A binder for this site on a GNAT family acetyltransferase from Bifidobacterium has to reconcile two kinds of chemistry. The target's strands display aromatic and aliphatic side chains that are best shielded from water, while the surrounding loops and helices carry charged and polar groups that are costly to bury without a partner. All structures and outcomes described here are computed, and none has been measured.

The target sequence is MDAITPQFALKLTDAHARDSDQVVLVALDDDHVIGFAELLRTPRPPIDRPEAAELASLYVLADRRRQGVGRMLVEAGKRAVGNDRLALWVAGFNDNAQGFYRHIGFHETGLTQTEDMGLELEMTNY

The starting binder, a 66-residue minibinder, is VEERFRFDINPRNAAESLSILREIVEELKGHPEVESAQLVVEPRFDPRTGRPTLRVYIFIREKPPR

Predicted structure:
């Protein structure tokens, strides 16, 4: 397997609830996990964007960053959920992640929230 | 810095979903740049539907760069 090839997508389906449609992608390098992404076909509140999917998680190992893995996970995620329009939350203190998202076409929308994980900023790529 | 991830899993598919997330965490635990990785499961109710759900947290702490 190649370093960037997604291994599989996980769908968590509740037959009665569309917002449970979850896709998990794993980036592998020589059969070792180097990153993962989680997307939701329907964004969770307070994101109020029925036209978009949510990029709920994105992680790339520190020593593998800036090698295009994150961008490839996001692009594969768009294909897996069938939607190029994404919304996400990023930690307000995480300048590196914010910079990465700006580099691949995301921008802050002005919406923020504070959850059990701290201050988060909404970003979209549209 | 510790990276934190939150997954809400439908209990109907919990075994498969947990297996995938556990495999991710176990692989990361073995990675030389990872100081620790941990998976924590918390049963909850989905506030929108009132149905049971499993909330899974993944915590990843990377080794200092030096």
């Amino acid at each position: 397997m190649d370093a960037i090839t997604p291994q599989f997508a996980l769908k968590l389906t509740d037959a009665h609830a569309r917002d449970s449609d979850q896709v998990v992608l794993v980036a592998l390098d020589d059969d070792h996990v180097i990153g993962f992404a989680e997307l939701l076909r329907t964004p969770r509140p307070p994101i109020d964007r029925p036209e978009a999917a949510e990029l709920a998680s994105l992680y790339v190992l520190a020593d593998r960053r800036r090698q295009g893995v994150g961008r490839m996970l996001v692009e594969a995620g768009k294909r897996a959920v069938g939607n190029d329009r994404l919304a996400l939350w990023v930690a307000g203190f995480n300048d590196n992640a914010q910079g990465f998202y700006r580099h691949i076409g995301f921008h802050e929308t002005g919406l923020t929230q504070t959850e059990d994980m701290g201050l988060e900023l909404e970003m979209t790529n549209y | 810095v510790e990276e934190r991830f939150r997954f809400d899993i439908n209990p109907r598919n919990a075994a498969e979903s947990l297996s995938i997330l556990r495999e991710i965490v176990e692989e990361l635990k073995g990675h030389p740049e990872v100081e620790s990785a941990q998976l924590v499961v918390e049963p909850r109710f989905d506030p929108r539907t009132g149905r049971p759900t499993l909330r899974v947290y993944i915590f990843i702490r990377e080794k200092p760069p030096r």

Initially, the binder's first strand (Phe5), helix (Ile24, Leu28) and third strand (Ile60) converge on the target's Phe36 and Tyr59. Every mutation is in the binder, and each mutant is built on and compared with the running best, at first the starting design.

Leu28→Ser alters a helix residue that rests against the target's Tyr59 and Leu61. The mutant ranks worse and is discarded. It cannot be placed reliably on the target, perhaps because a small hydroxyl side chain provides little of leucine's nonpolar cover.

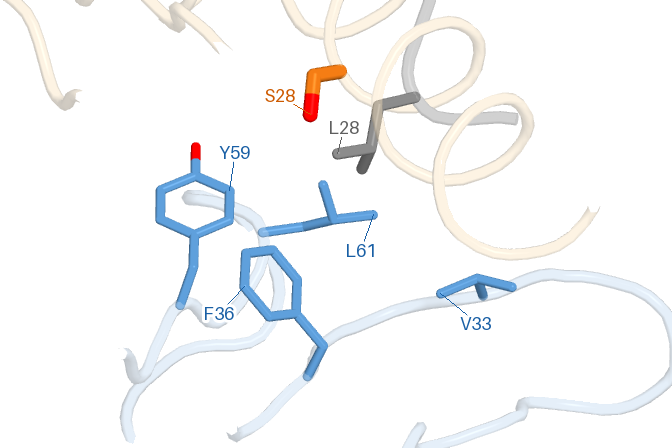
Leu28→Ser near the target's Val33, Phe36, Tyr59 and Leu61, with the old side chain gray, the new one orange and target residues blue. These views use one predicted model apiece and draw its polar contacts as dashes; the discussion ignores those that don't recur across predictions.

Glu27→Asn changes the adjacent helix position, which touches the target's Val33. It comes out far ahead in the prediction and becomes the running best. Asn27 hydrogen-bonds to the target's backbone at Asp31 and Val33 and lies against His32 and Val33, while the binder's Leu28 leaves its earlier partners. A short, neutral amide probably suits this backbone because it can donate hydrogen bonds, which a carboxylate cannot.

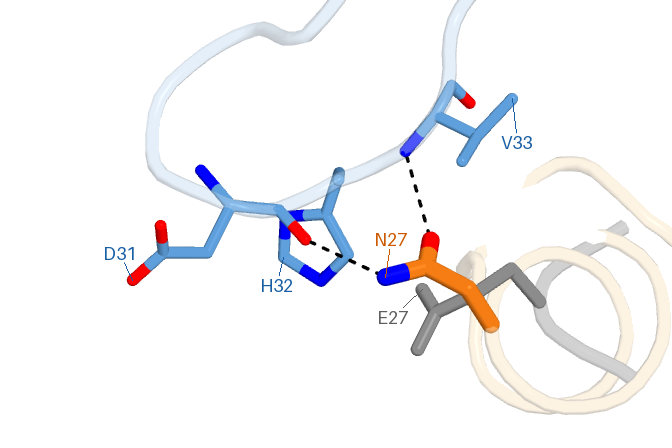
Glu27→Asn with the target's Asp31, His32 and Val33.

Ile9→Leu/Asn13→His/Pro47→Ala combines a first-strand mutation with two in loops. Of the old residues, only Asn13 regularly reaches the target, grazing Ala15 and Asp19. The combination ranks better, and all three are kept. His13 settles against the target's Asp19 and Ser20, Leu9 brushes Gln22, and Ala47 makes no lasting contact; the binder's Arg6 also pairs with the target's Glu115. The histidine ring may cover that loop more fully, but no single mutation can be credited.

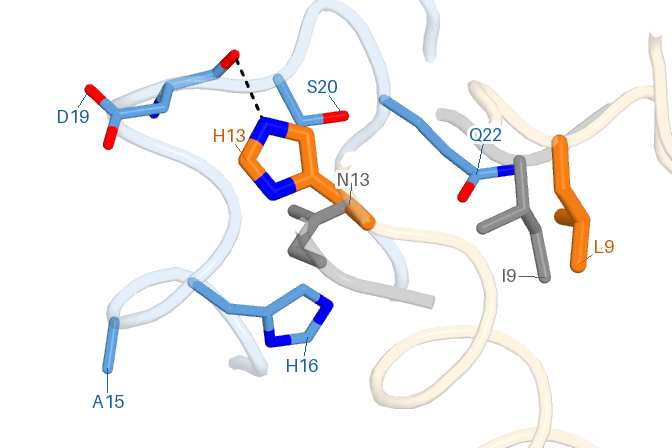
Asn13→His and Ile9→Leu with the target's Ala15, His16, Asp19, Ser20 and Gln22.

Asn27→Gln lengthens the amide that bonds to the target's backbone at Asp31 and Val33. This mutant comes out behind, so asparagine stays. Gln27 retains the interactions with Val33 but loses those with Asp31 and His32, suggesting that the extra methylene carries the amide beyond its best position.

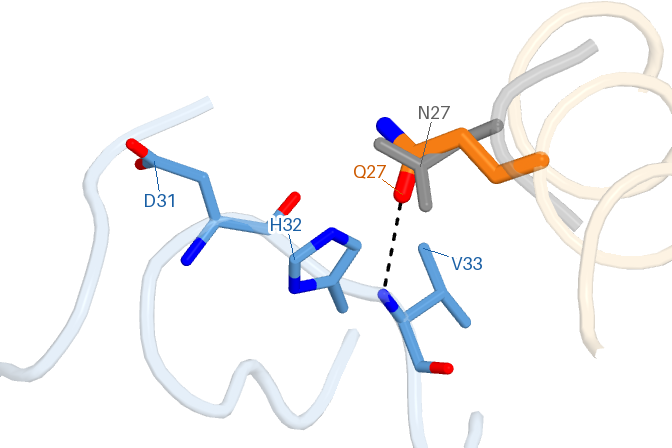
Asn27→Gln with the target's Asp31, His32 and Val33.

Ala14→Leu enlarges a helix residue with no regular partner on the target. It ranks better and is carried forward. Leu14 is equally uninvolved in the interface, so its contacts do not explain the gain. Elsewhere, the binder's Glu3 forms a salt bridge with the target's Arg65, and the Arg6 bridge to Glu115 disappears.

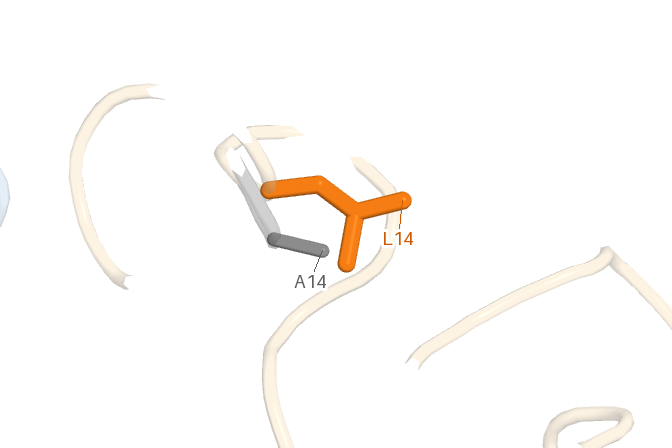
Ala14→Leu, with no target residue close enough to draw.

Ile24→Trp acts where the helix meets the target's Val26 and Phe36. The prediction puts it far behind, and isoleucine is retained. No dependable binding geometry emerges, plausibly because the indole is too large for a space that isoleucine already fills.

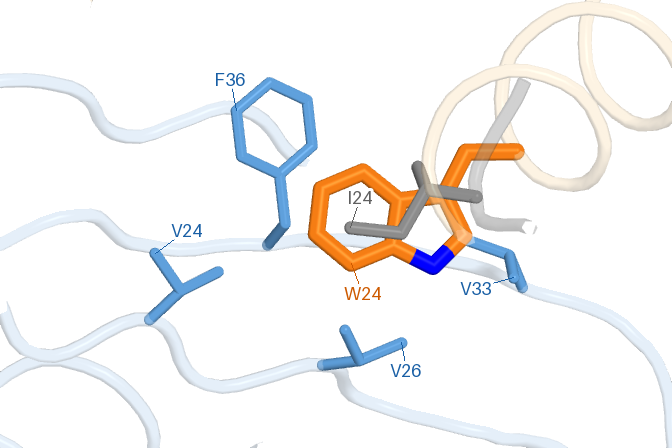
Ile24→Trp with the target's Val24, Val26, Val33 and Phe36.

Leu9→Asn/Glu62→Met replaces a leucine that skims the target's Gln22 and a well-connected glutamate in the third strand. Glu62 hydrogen-bonds to the target's Tyr59 and the backbone of Ala62, touches Leu61 and forms a salt bridge with Arg65. The pair ranks far worse and is dropped. The complex becomes uncertain; methionine cannot reproduce the carboxylate's polar bonds, although a polar residue at position 9 could also be responsible.

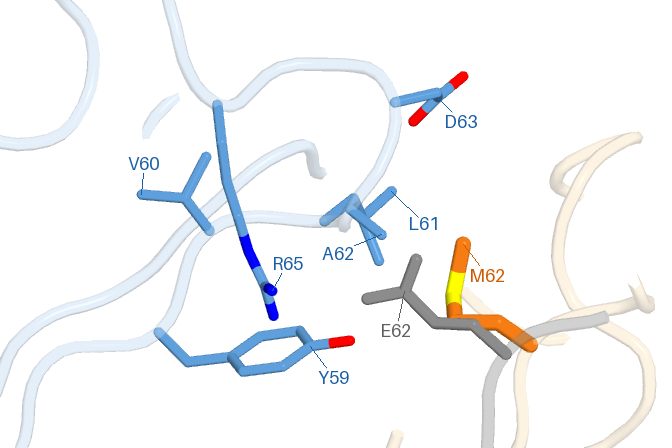
Glu62→Met with the target's Tyr59, Leu61, Ala62 and Arg65.

Phe5→Leu removes a first-strand ring that lies against the target's Phe36 and Tyr59. It comes out far behind and is not kept. Leu5 still touches both, but the binder's Ile60 loses Phe36, and its Asp8 loses backbone hydrogen bonds to the target's Gln22 and Arg44. A broad, flat ring may be needed to seat the strand against the target's aromatics.

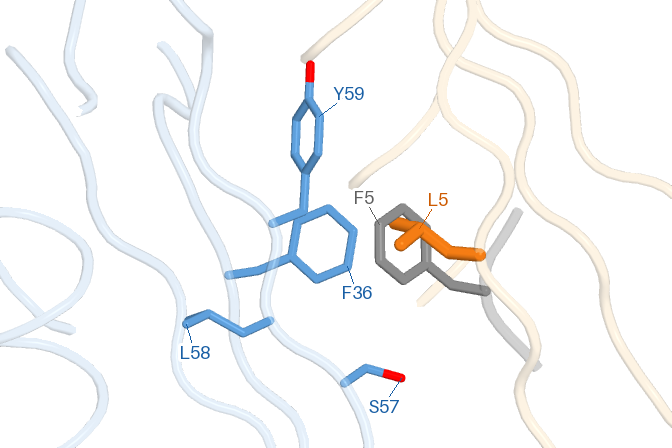
Phe5→Leu with the target's Phe36, Ser57, Leu58 and Tyr59.

Leu9→Phe puts a ring where leucine only lightly touches the target's Gln22. The result ranks far worse, leaving leucine in place. Phe9 makes fuller contact with Gln22, while the binder's Asp8 loses its backbone bond to the target's Arg44 and His13 parts from the target's Ser20. The ring may be too bulky here, though the contacts do not establish a cause.

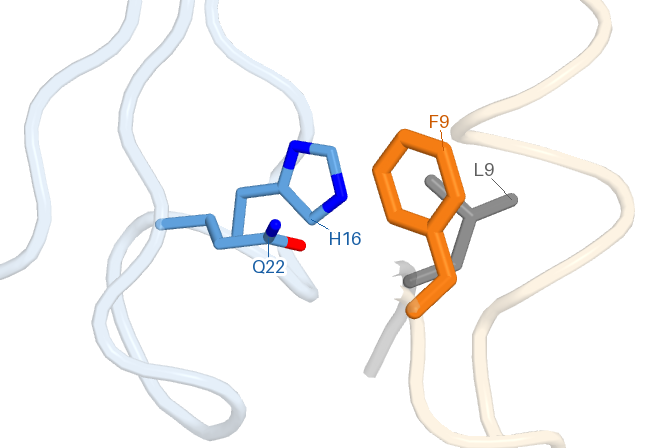
Leu9→Phe with the target's His16 and Gln22.

Asn27→His exchanges the amide bonded to the target's Asp31 and Val33 backbone for an imidazole. It falls far behind in the prediction and is set aside. His27 touches only Val33, without either hydrogen bond. Together with glutamate and glutamine, it suggests that the position requires both asparagine's donor group and its short reach.

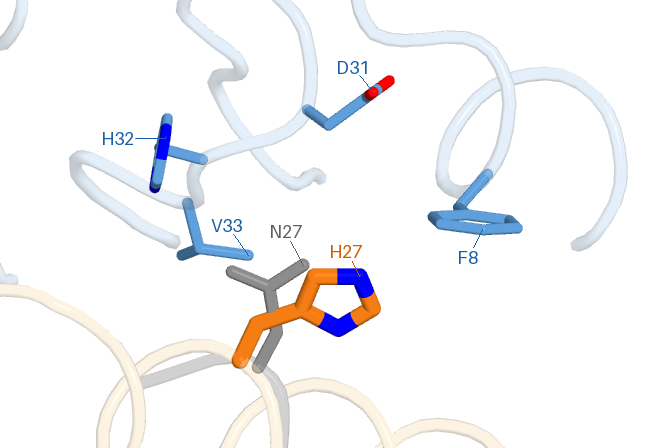
Asn27→His with the target's Phe8, Asp31, His32 and Val33.

Phe7→Asp/Asp8→Ser/Glu62→Met alters two strands. Phe7 contacts the target's Phe36 and Glu38, Asp8 makes backbone hydrogen bonds to Gln22 and Arg44 and a salt bridge to Arg44, and Glu62 links Tyr59, Ala62 and Arg65. This mutant ranks far worse and is rejected. Its placement is unreliable. Removing the salt-bridging carboxylates and putting an acid near the target's Glu38 could each contribute, and their effects cannot be separated.

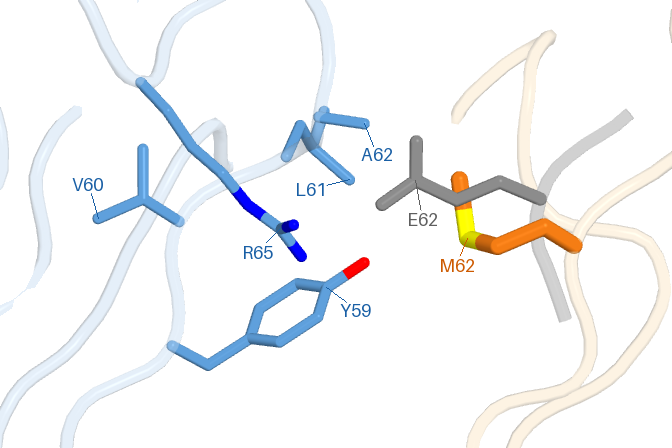
Glu62→Met with the target's Tyr59, Val60, Leu61, Ala62 and Arg65.

Ile60→Phe/Glu62→Ile changes the third strand, where Ile60 sits against the target's Phe36 and Tyr59 and Glu62 bonds to Tyr59, Ala62 and Arg65. The pair comes out far behind, and the running best stands. The prediction finds no trustworthy arrangement, as in the other mutants lacking Glu62. That points to the carboxylate, but it is never removed alone, and crowding by Phe60 is also plausible.

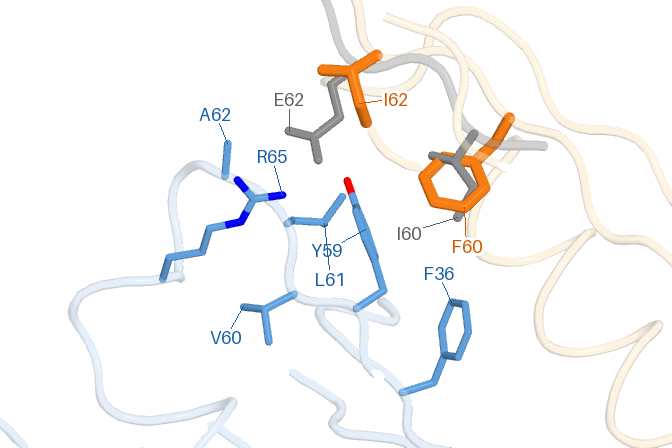
Ile60→Phe/Glu62→Ile with the target's Phe36, Tyr59, Leu61, Ala62 and Arg65.

Glu3→Asn/Phe5→Met/Pro32→Arg involves the first strand and a loop. Glu3 touches the target's Tyr59 and pairs with Arg65, Phe5 meets Phe36 and Tyr59, and Pro32 grazes His32. The combination ranks far worse and is abandoned. Asn3 keeps Tyr59 without the salt bridge, Met5 keeps both aromatic partners, and Arg32 has no consistent contact. As with Leu5, the binder's Asp8 loses its backbone bond to the target's Gln22, which fits a need for the ring without isolating it.

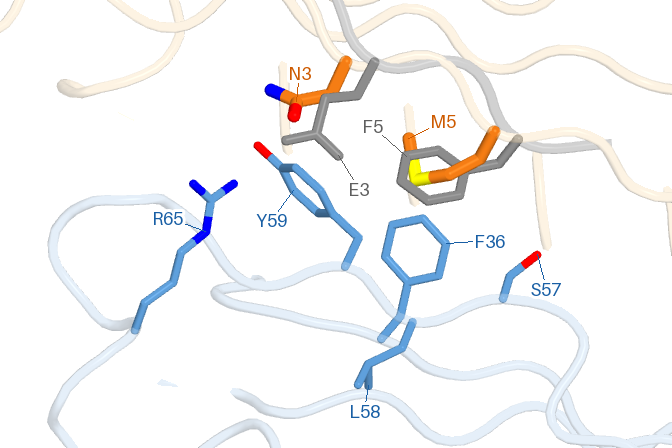
Glu3→Asn and Phe5→Met with the target's Phe36, Ser57, Tyr59 and Arg65.

Glu16→Arg reverses the charge of a helix residue in glancing contact with the target's Ala15. The ranking is essentially unchanged, and glutamate stays. Arg16 merely brushes the target's Asp14, so the position is probably too exposed for its charge to matter much.

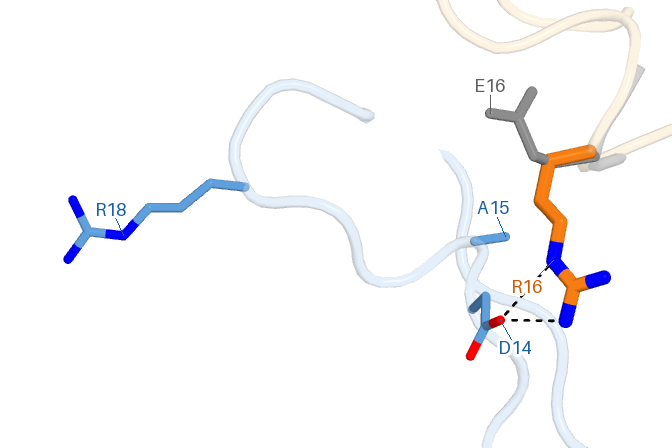
Glu16→Arg with the target's Asp14, Ala15 and Arg18.

Glu3→Gln neutralizes the residue that touches the target's Tyr59 and pairs with Arg65. It comes out about level and is not adopted. Gln3 preserves the Tyr59 contact but loses the salt bridge, which therefore seems to contribute little, perhaps because the binder's Glu62 also engages Arg65.

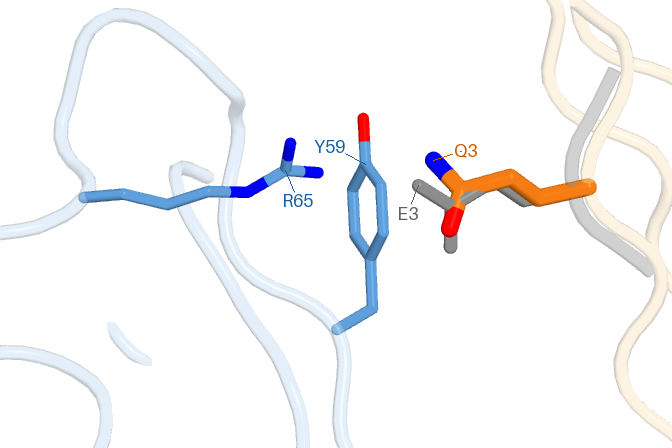
Glu3→Gln with the target's Tyr59 and Arg65.

Arg12→Pro/Ser17→Lys replaces a loop residue without lasting target contact and a helix residue that skims the target's Gln22. The mutant ranks better and becomes the running best. Lys17 lies against the target's His16, while Pro12 stays clear of the interface. Lysine's longer reach or a stiffer loop could account for the gain. The contacts lost with Phe9 are lost here too, so those losses alone are unlikely to explain that mutant's decline.

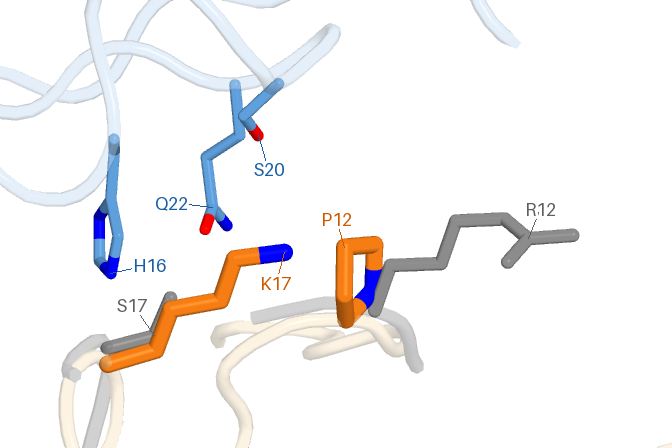
Arg12→Pro/Ser17→Lys with the target's His16, Ser20 and Gln22.

This design is the overall best, ranking far better than the start with a confidently predicted interface. It carries Ile9→Leu/Arg12→Pro/Asn13→His/Ala14→Leu/Ser17→Lys/Glu27→Asn/Pro47→Ala.

Its sequence is VEERFRFDLNPPHLAEKLSILREIVENLKGHPEVESAQLVVEPRFDARTGRPTLRVYIFIREKPPR

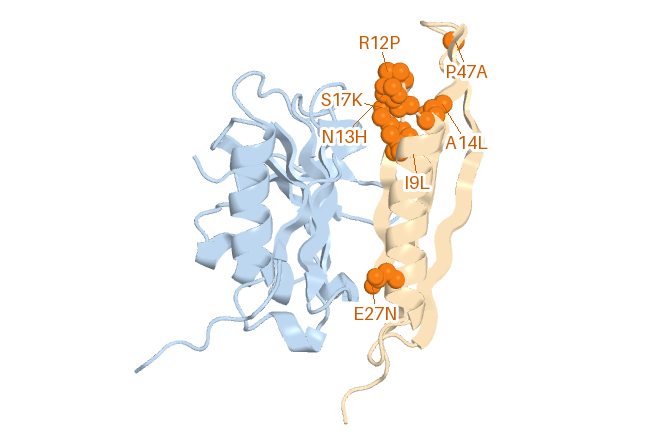
The final complex, with the target pale blue, the binder pale orange and side chains that differ from the start as orange spheres.

The predictions favor a closely fitted nonpolar center over the target's Val26, Phe36 and Tyr59, bordered by well-placed polar groups. On the binder, that means an aromatic ring at position 5, a medium-sized aliphatic residue at 24 and, judging from the starting design, leucine over serine at 28. The clearest gain comes from asparagine at 27, whose short amide reaches the target's backbone at Asp31 and Val33. The binder's Phe7, Asp8, Ile60 and Glu62 also appear worth keeping, the acids facing the target's Arg44 and Arg65 respectively, although each is changed only in combination. Lys17 and Pro12 are favored as a pair, whereas charge at positions 3 and 16 seems to matter little. The changes to avoid are bulky rings at 9 or 24, loss of the ring at 5, and a longer, charged or ring-shaped side chain at 27.